# Pairing a minibinder with a strand of a DUF1488 protein

An exposed β-strand that mixes arginines with valines and phenylalanines poses a threefold chemical problem. A partner has to satisfy its backbone hydrogen bonds, cover its greasy side chains and accommodate the positive charges between them. Here that strand belonged to a DUF1488 domain-containing protein from Pseudomonadota, and the partner was a 94-residue minibinder. All structures and outcomes below were computed from models of the interface, and none was measured.

Target sequence: MTPSIPHQVGHYIVTPFTGPADCGRFAASVSVRRGKHDRVFRFVPVFRSAAEATRYALGQARQLVAQNQLG

Starting binder: SENREMKEKARKTLKELLKKNPKLKEKAKEFAKEVIEKNPENFSKRKRPEPVYVPEGPGVSPEEQLRIFVKQMSRVFSDPKEFEKFIEKVLKEQ

The two are predicted to dock like this:
Amino acid sequence: MTPSIPHQVGHYIVTPFTGPADCGRFAASVSVRRGKHDRVFRFVPVFRSAAEATRYALGQARQLVAQNQLG
Amino acid sequence: SENREMKEKARKTLKELLKKNPKLKEKAKEFAKEVIEKNPENFSKRKRPEPVYVPEGPGVSPEEQLRIFVKQMSRVFSDPKEFEKFIEKVLKEQ
């Protein structure tokens, strides 16, 4: 998995990262971290490019933070 | 379509989780019934788009991981009977 640039989202540091998936596609994950707490979300959809996967992961993480679904 | 592709990816992910922890097979059925009973909004035509994901990281038990994933994947379906049949079919293949 290849990490992208970390983003500050509220009190969290959000780091999207990608890796290869079947058939030349790309998987998307995101780390959402605050202090020593780190929660990782491995998304089920796959994408045609690493850039698309990164944009998806970042967008979903922003929504998860906004909805306070991180605990 | 994207819905069909998403269902296939959900199938592969569910198989992965159950292969890692075969003892959770019956829990998958329980969690599916729980979602149908407690989260009928997941099958609504007006439901918000939400991601399907697997939670990972320290402190996430295999049972909790499966429970959350089953709940998340239910959003791919608009018919709870289709969702239930989908789960049962995967379990038979295990």

In the starting model, binder residues V52, I54's precursor V54 and E56 made backbone hydrogen bonds with target V44, R42 and V40, respectively. The binder's first helix lay against target V44, P45 and V46 and formed salt bridges with target R25 and R42. A script chose the mutations, and each candidate was compared with the parent, the best design up to that point.

## 1. N3L

Binder N3, in the first helix, had no steady contact with the target. With leucine there, the candidate underperformed badly in silico and was dropped. It could not be placed on the target with confidence, a result the contacts did not explain.

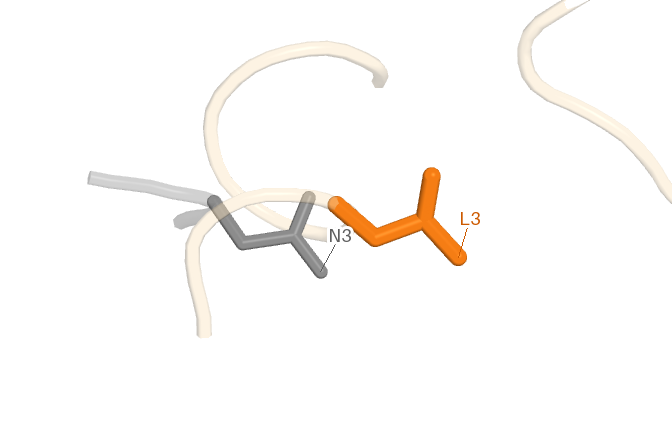
N3L is shown with no target residue near enough to draw; in the close-ups, old side chains are gray, new ones orange and target residues blue. Here and below, any dashes link polar atoms that lie close in one sampled model; only those that persist from model to model count as bonds in the text.

## 2. K9Q/V54I/Q72N

Binder K9 rested on target V44 and V46, V54 paired with and leaned against target R42, and Q72 made no lasting contact. Together, the mutations were predicted to boost binding, and this candidate became the parent.

Q9 and I54 kept the same partners, and N72 stayed off the interface. Isoleucine may have covered more of R42's aliphatic stem, while glutamine removed a positive charge near an arginine-rich surface. No mutation could be credited individually.

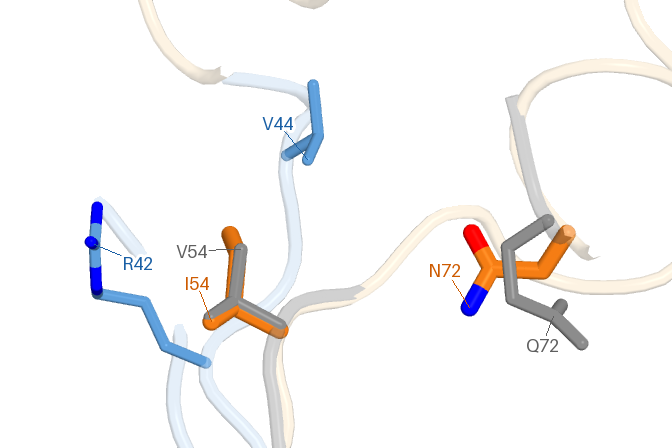
V54I and Q72N are shown with target R42 and V44.

## 3. K85E

Binder K85 sat in the fourth helix without engaging the target. Reversing its charge left predicted binding essentially unchanged, so the parent was retained. E85 found no partner either, suggesting that charge mattered little here.

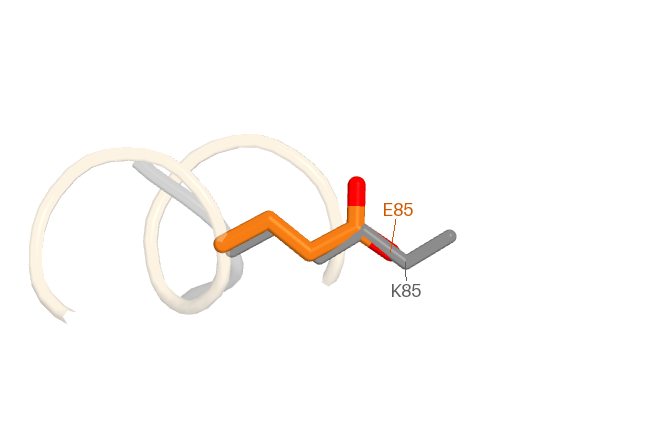
K85E is shown with no target residue within drawing range.

## 4. P55L

Binder P55, within the pairing strand, only grazed target V40. The leucine candidate outperformed the parent in silico and replaced it.

L55 settled against target R39 and F41. In the following binder loop, P58 gained a backbone hydrogen bond to R39 and V60 came to rest on the same arginine, although E56 stopped packing against target V40 and R42. Proline fits poorly in most strands, whereas leucine could plausibly cover both the phenylalanine ring and the arginine's hydrocarbon stem while letting the loop close in.

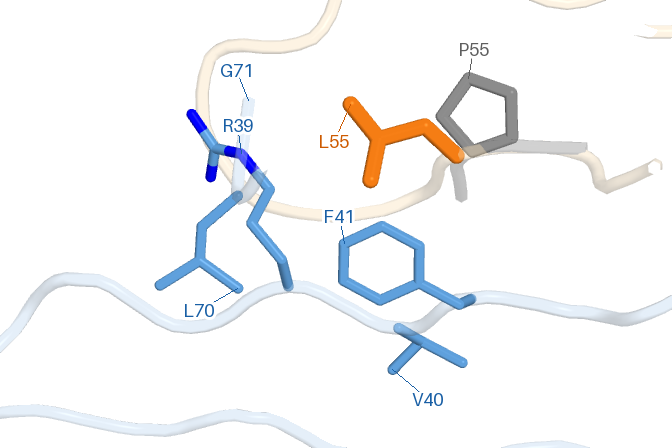
P55L is shown with target R39, V40, F41, L70 and G71.

## 5. E16W/V52Y/I54D

Binder E16 formed a salt bridge with target R42, while V52 and I54 hydrogen-bonded to and packed against target V44 and R42, respectively. Predicted binding diminished sharply, and the candidate was discarded.

No reliable complex emerged. Tryptophan could not preserve the salt bridge, tyrosine may have crowded V44, and aspartate is a poor strand former despite its complementary charge. Any of these could have contributed.

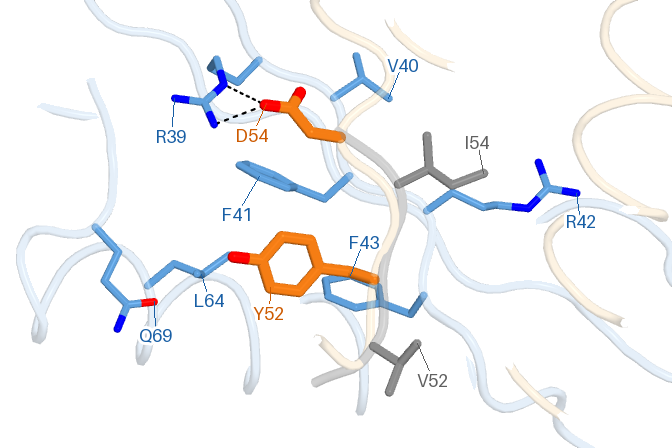
V52Y and I54D are shown with the target strand from R39 to F43, plus L64 and Q69.

## 6. E16D/L55H/E56Y

Binder E16 and E56 both formed salt bridges with target R42. E56 also paired with the backbone of target V40, and L55 covered target R39 and F41. This combination fell far short of the parent in silico and was set aside.

Both salt bridges disappeared: D16 was apparently too short to reach, and Y56 was uncharged, though it kept the backbone bond and lay against V40. H55 still touched R39 and F41, but binder P58 and V60 released R39. The loss probably reflected a weaker hold on both arginines.

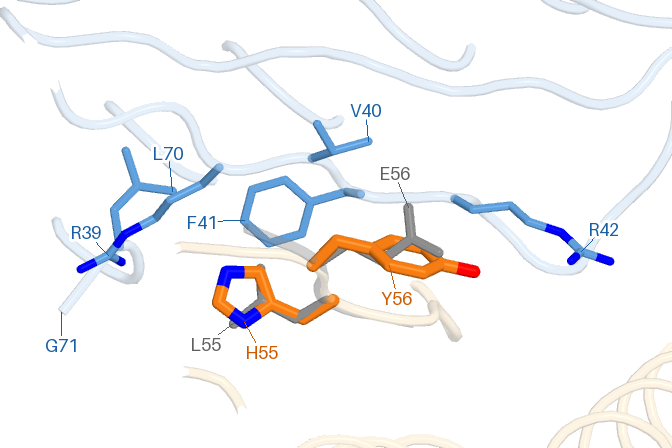
L55H and E56Y are shown with target R39 through R42, L70 and G71.

## 7. Q9A/L55K

Binder Q9 touched target V44 and V46, and L55 lay across target R39 and F41. The pair of mutations was predicted to diminish binding and was not kept.

A9 reached only V44. K55 retained F41 and hydrogen-bonded to the backbone of target L70 and G71, but brought a positive charge close to R39. Binder E56 regained packing on target V40, while the E5 salt bridge to target R25, I54's packing on target R42 and the P58 bond to R39 were lost. Repulsion and reduced coverage likely outweighed the gains.

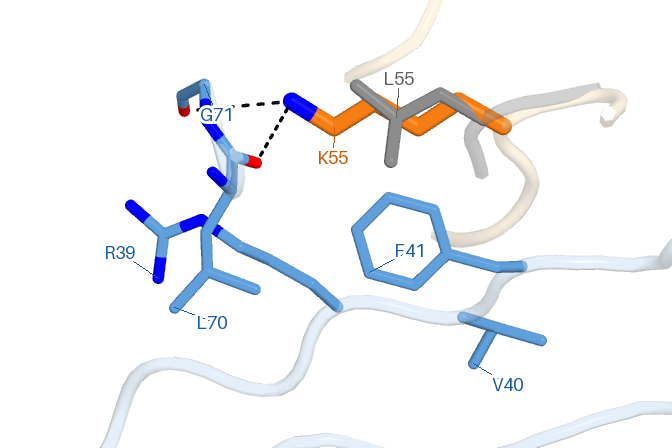
L55K is shown with target R39, V40, F41, L70 and G71.

## 8. E5P/L55H/P58Q

Binder E5 formed a salt bridge with target R25, and L55 packed against target R39 and F41. P58 rested on target D38 and bonded to R39 through its backbone. The candidate underperformed by a wide margin in silico, leaving the parent in place.

P5 lost the salt bridge and may have disturbed its helix. H55 held only F41, Q58 merely brushed D38, and binder V60 left R39. Renewed packing of binder E56 on target V40 apparently could not offset losses in separate parts of the site.

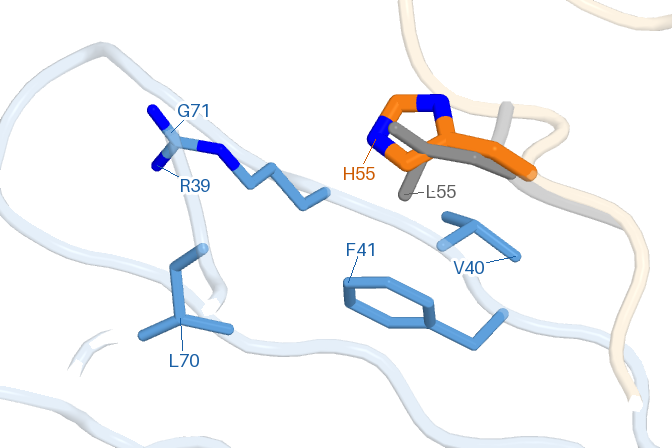
L55H is shown with target R39, V40, F41, L70 and G71.

## 9. E30K/A32S/L55P

Binder E30 and A32, in the second helix, had no stable target contacts, whereas L55 engaged target R39 and F41. Predicted binding diminished, and the mutations were rejected.

K30 and S32 stayed off the interface. The restored proline again just skimmed target V40, and binder P58 and V60 let go of R39, even as E56 packed on target V40 and R42 and F69 met target V44. This largely reversed candidate 4, making proline the likeliest cause.

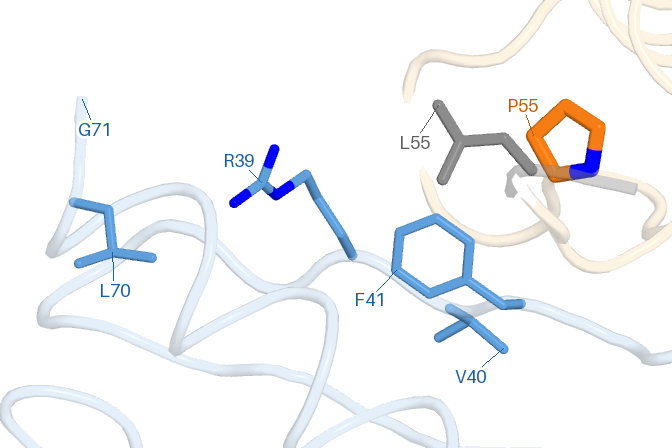
L55P is shown with target R39, V40, F41, L70 and G71.

## 10. V52I/Y53E

Binder V52 paired with and packed against target V44, and Y53 lay over target F41 and F43. The candidate underperformed severely in silico and was abandoned.

Its binding mode could not be modelled confidently. Valine to isoleucine was conservative, whereas glutamate replaced an aromatic ring with a charge facing two phenylalanines. Y53E was therefore the stronger suspect, though it was not isolated.

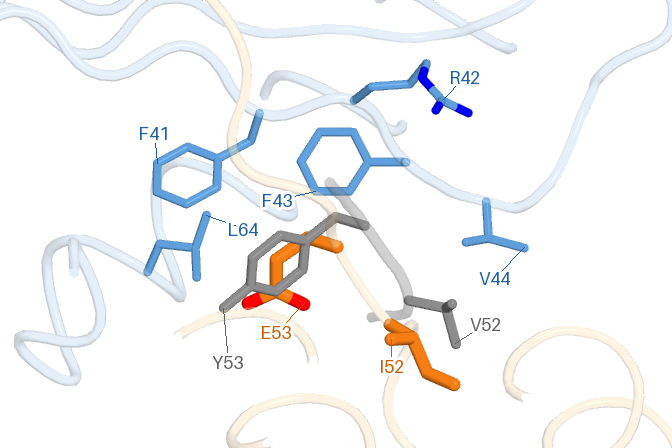
V52I and Y53E are shown with target F41 through V44 and L64.

## 11. I54F/L55Y

Binder I54 paired with and covered target R42, while L55 contacted target R39 and F41. A large drop in binding was predicted, so the parent stood.

Both rings kept those partners, and binder E5 and F69 gained contact with target V46 and V44, respectively. However, binder P58 and V60 lost their hold on R39. The added bulk may have displaced the loop, so that touching the same residues did not amount to fitting equally well.

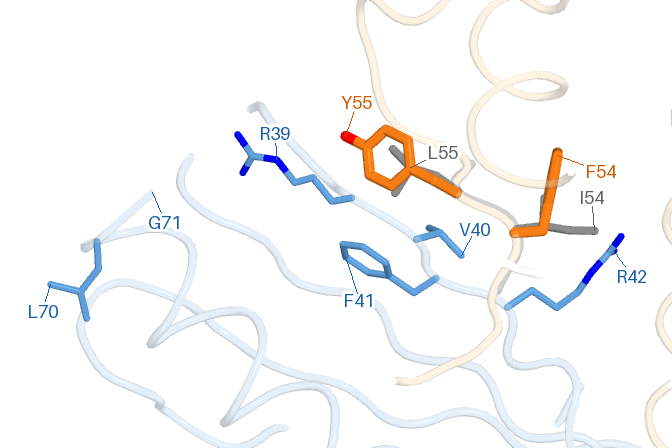
I54F and L55Y are shown with target R39 through R42, L70 and G71.

## 12. P51V/P58R

Binder P51 nestled against target F43 and Q60, and P58 contacted target D38 and the neighboring R39. These mutations were predicted to diminish binding greatly and were not carried forward.

The candidate had no dependable docked arrangement. Removing the prolines may have loosened both approaches to the pairing strand, and R58 would have added positive charge near R39.

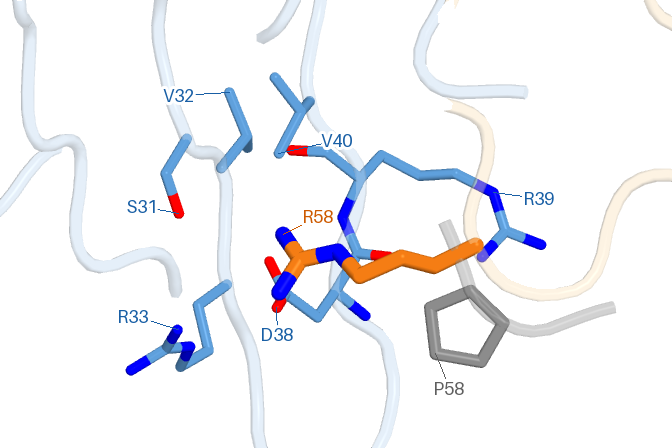
P58R is laid onto the parent's pose, with target S31 through R33 and D38 through V40.

## 13. Y53E/V60R

Binder Y53 covered target F41 and F43, and binder V60 leaned on target R39. In silico, the candidate lagged far behind the parent and was dropped.

Its position on the target was uncertain. The recurrence of this result with Y53E strengthened the case for an aromatic side chain there, although repulsion between the new R60 and target R39 could also have mattered.

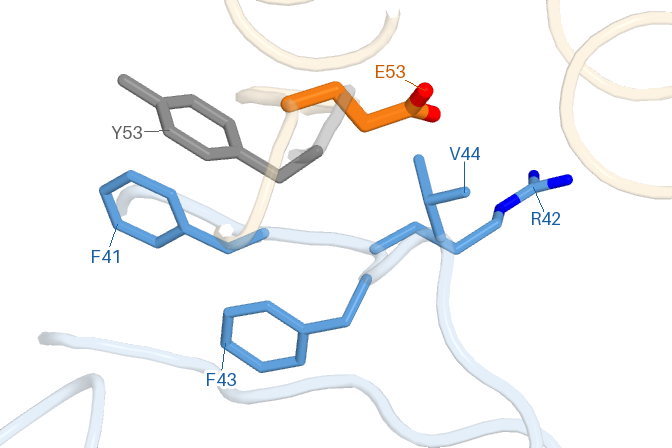
Y53E is shown with target F41, R42, F43 and V44.

## 14. E50Q

Binder E50, in the loop before the strand, made only glancing contact with target Q69. The candidate performed on a par with the parent in silico and was not adopted. Q50 had no persistent partner, suggesting that the original contact contributed little.

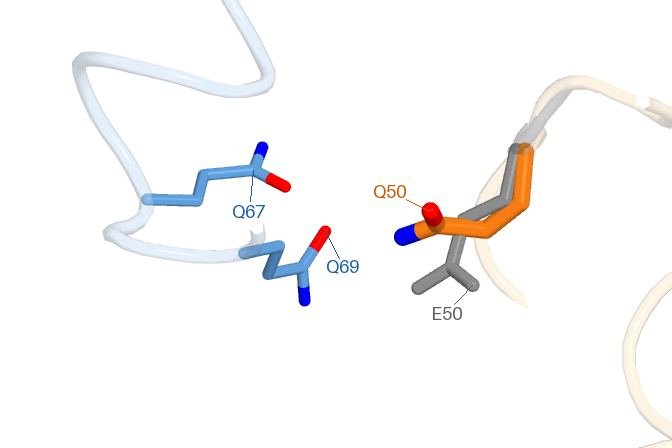
E50Q is shown with target Q67 and Q69.

## 15. K12G/L55I

Binder K12 formed a salt bridge with target D22, and L55 packed against target R39 and F41. The candidate underperformed in silico, and the parent was kept.

G12 lost the salt bridge, and binder E5 lost its own with target R25. I55 retained both partners, but the bond from binder P58 to R39 vanished. Glycine may have loosened the helix, or isoleucine's different branching may have shifted the loop; the effects could not be separated.

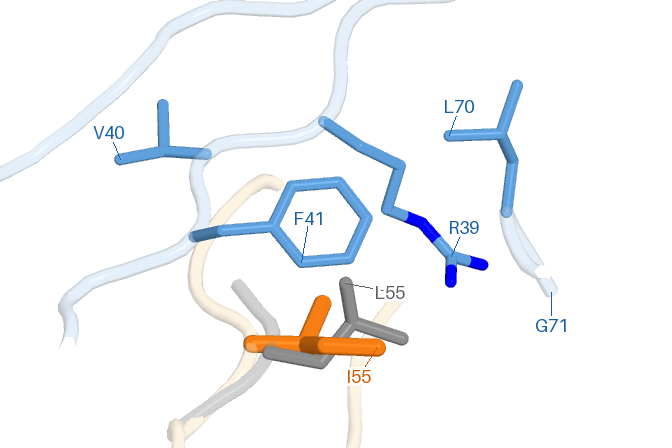
L55I is shown with target R39, V40, F41, L70 and G71.

## 16. N3L

Binder N3, still without a steady target contact, was changed to leucine on the current parent. This time predicted binding held about level, and the mutation was left out.

L3 did not engage the target, although the salt bridge between binder E5 and target R25 lapsed. The contrast with candidate 1 suggested that the effect depended on the surrounding design, perhaps because the starting interface was more easily unsettled.

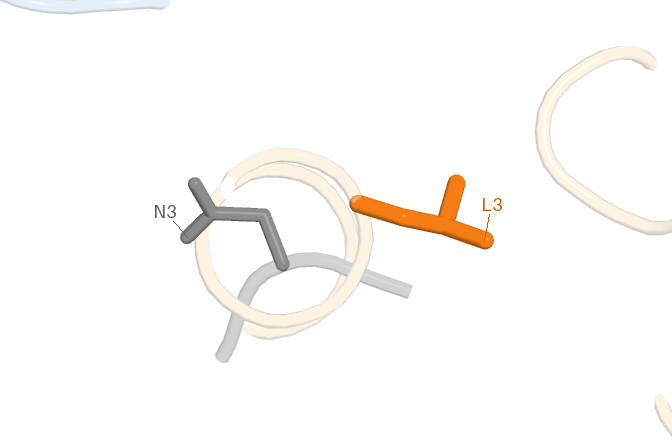
N3L is shown without target residues, none being close enough to draw.

## 17. N21H/M73L

Neither binder N21, in a loop, nor M73, in the third helix, contacted the target consistently. The candidate outperformed the parent in silico and took its place.

H21 and L73 also stayed off the interface, but binder F69 now packed against target V44. Altered packing within the binder might have helped. That F69 contact had also appeared in underperforming candidates, however, so the contacts did not fully explain the gain.

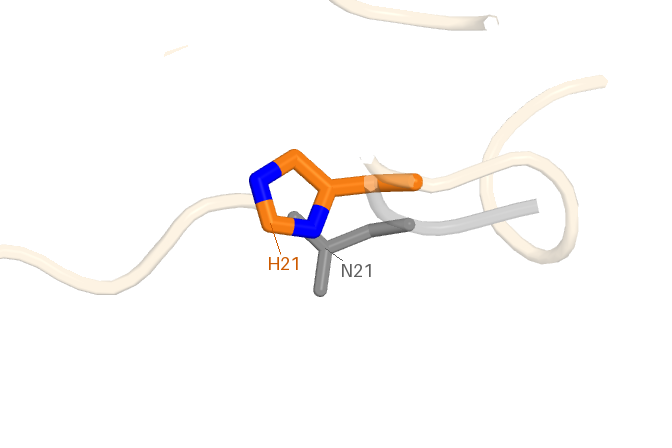
N21H is shown with no target residue near enough to appear.

## What the target favored

Candidate 17 was the best overall, carrying K9Q/N21H/V54I/P55L/Q72N/M73L. It far outperformed the starting design in silico, with a confidently modelled interface.

Final binder: SENREMKEQARKTLKELLKKHPKLKEKAKEFAKEVIEKNPENFSKRKRPEPVYILEGPGVSPEEQLRIFVKNLSRVFSDPKEFEKFIEKVLKEQ

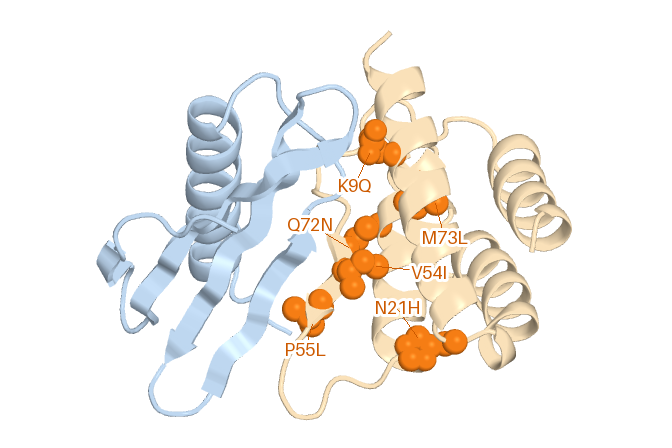
The final complex is shown with the target in pale blue, the binder in pale orange and side chains that differ from the start as orange spheres.

The predictions favored a binder whose positions 52, 54 and 56 paired with the backbone of target V44, R42 and V40, with compact hydrophobic side chains at 52 and 54. Binder P51 and aromatic Y53 covered the target's phenylalanine patch. The clearest single gain came from leucine in place of proline at binder position 55, where it covered target R39 and F41 while binder P58 and V60 closed on R39.

Around that core, the favored designs kept glutamates at binder positions 16 and 56 for target R42, and paired binder E5 with target R25 and binder K12 with target D22. Binder M6, Q9, T13 and F69 gathered around target V44.

The predictions argued against proline within the pairing strand, acids at binder positions 53 or 54, bulky rings at 54 and 55, positive charges near target R39, and loss of the salt bridges or flanking prolines. Most of these warnings came from combined mutations, so they applied more firmly to the combinations than to any one residue.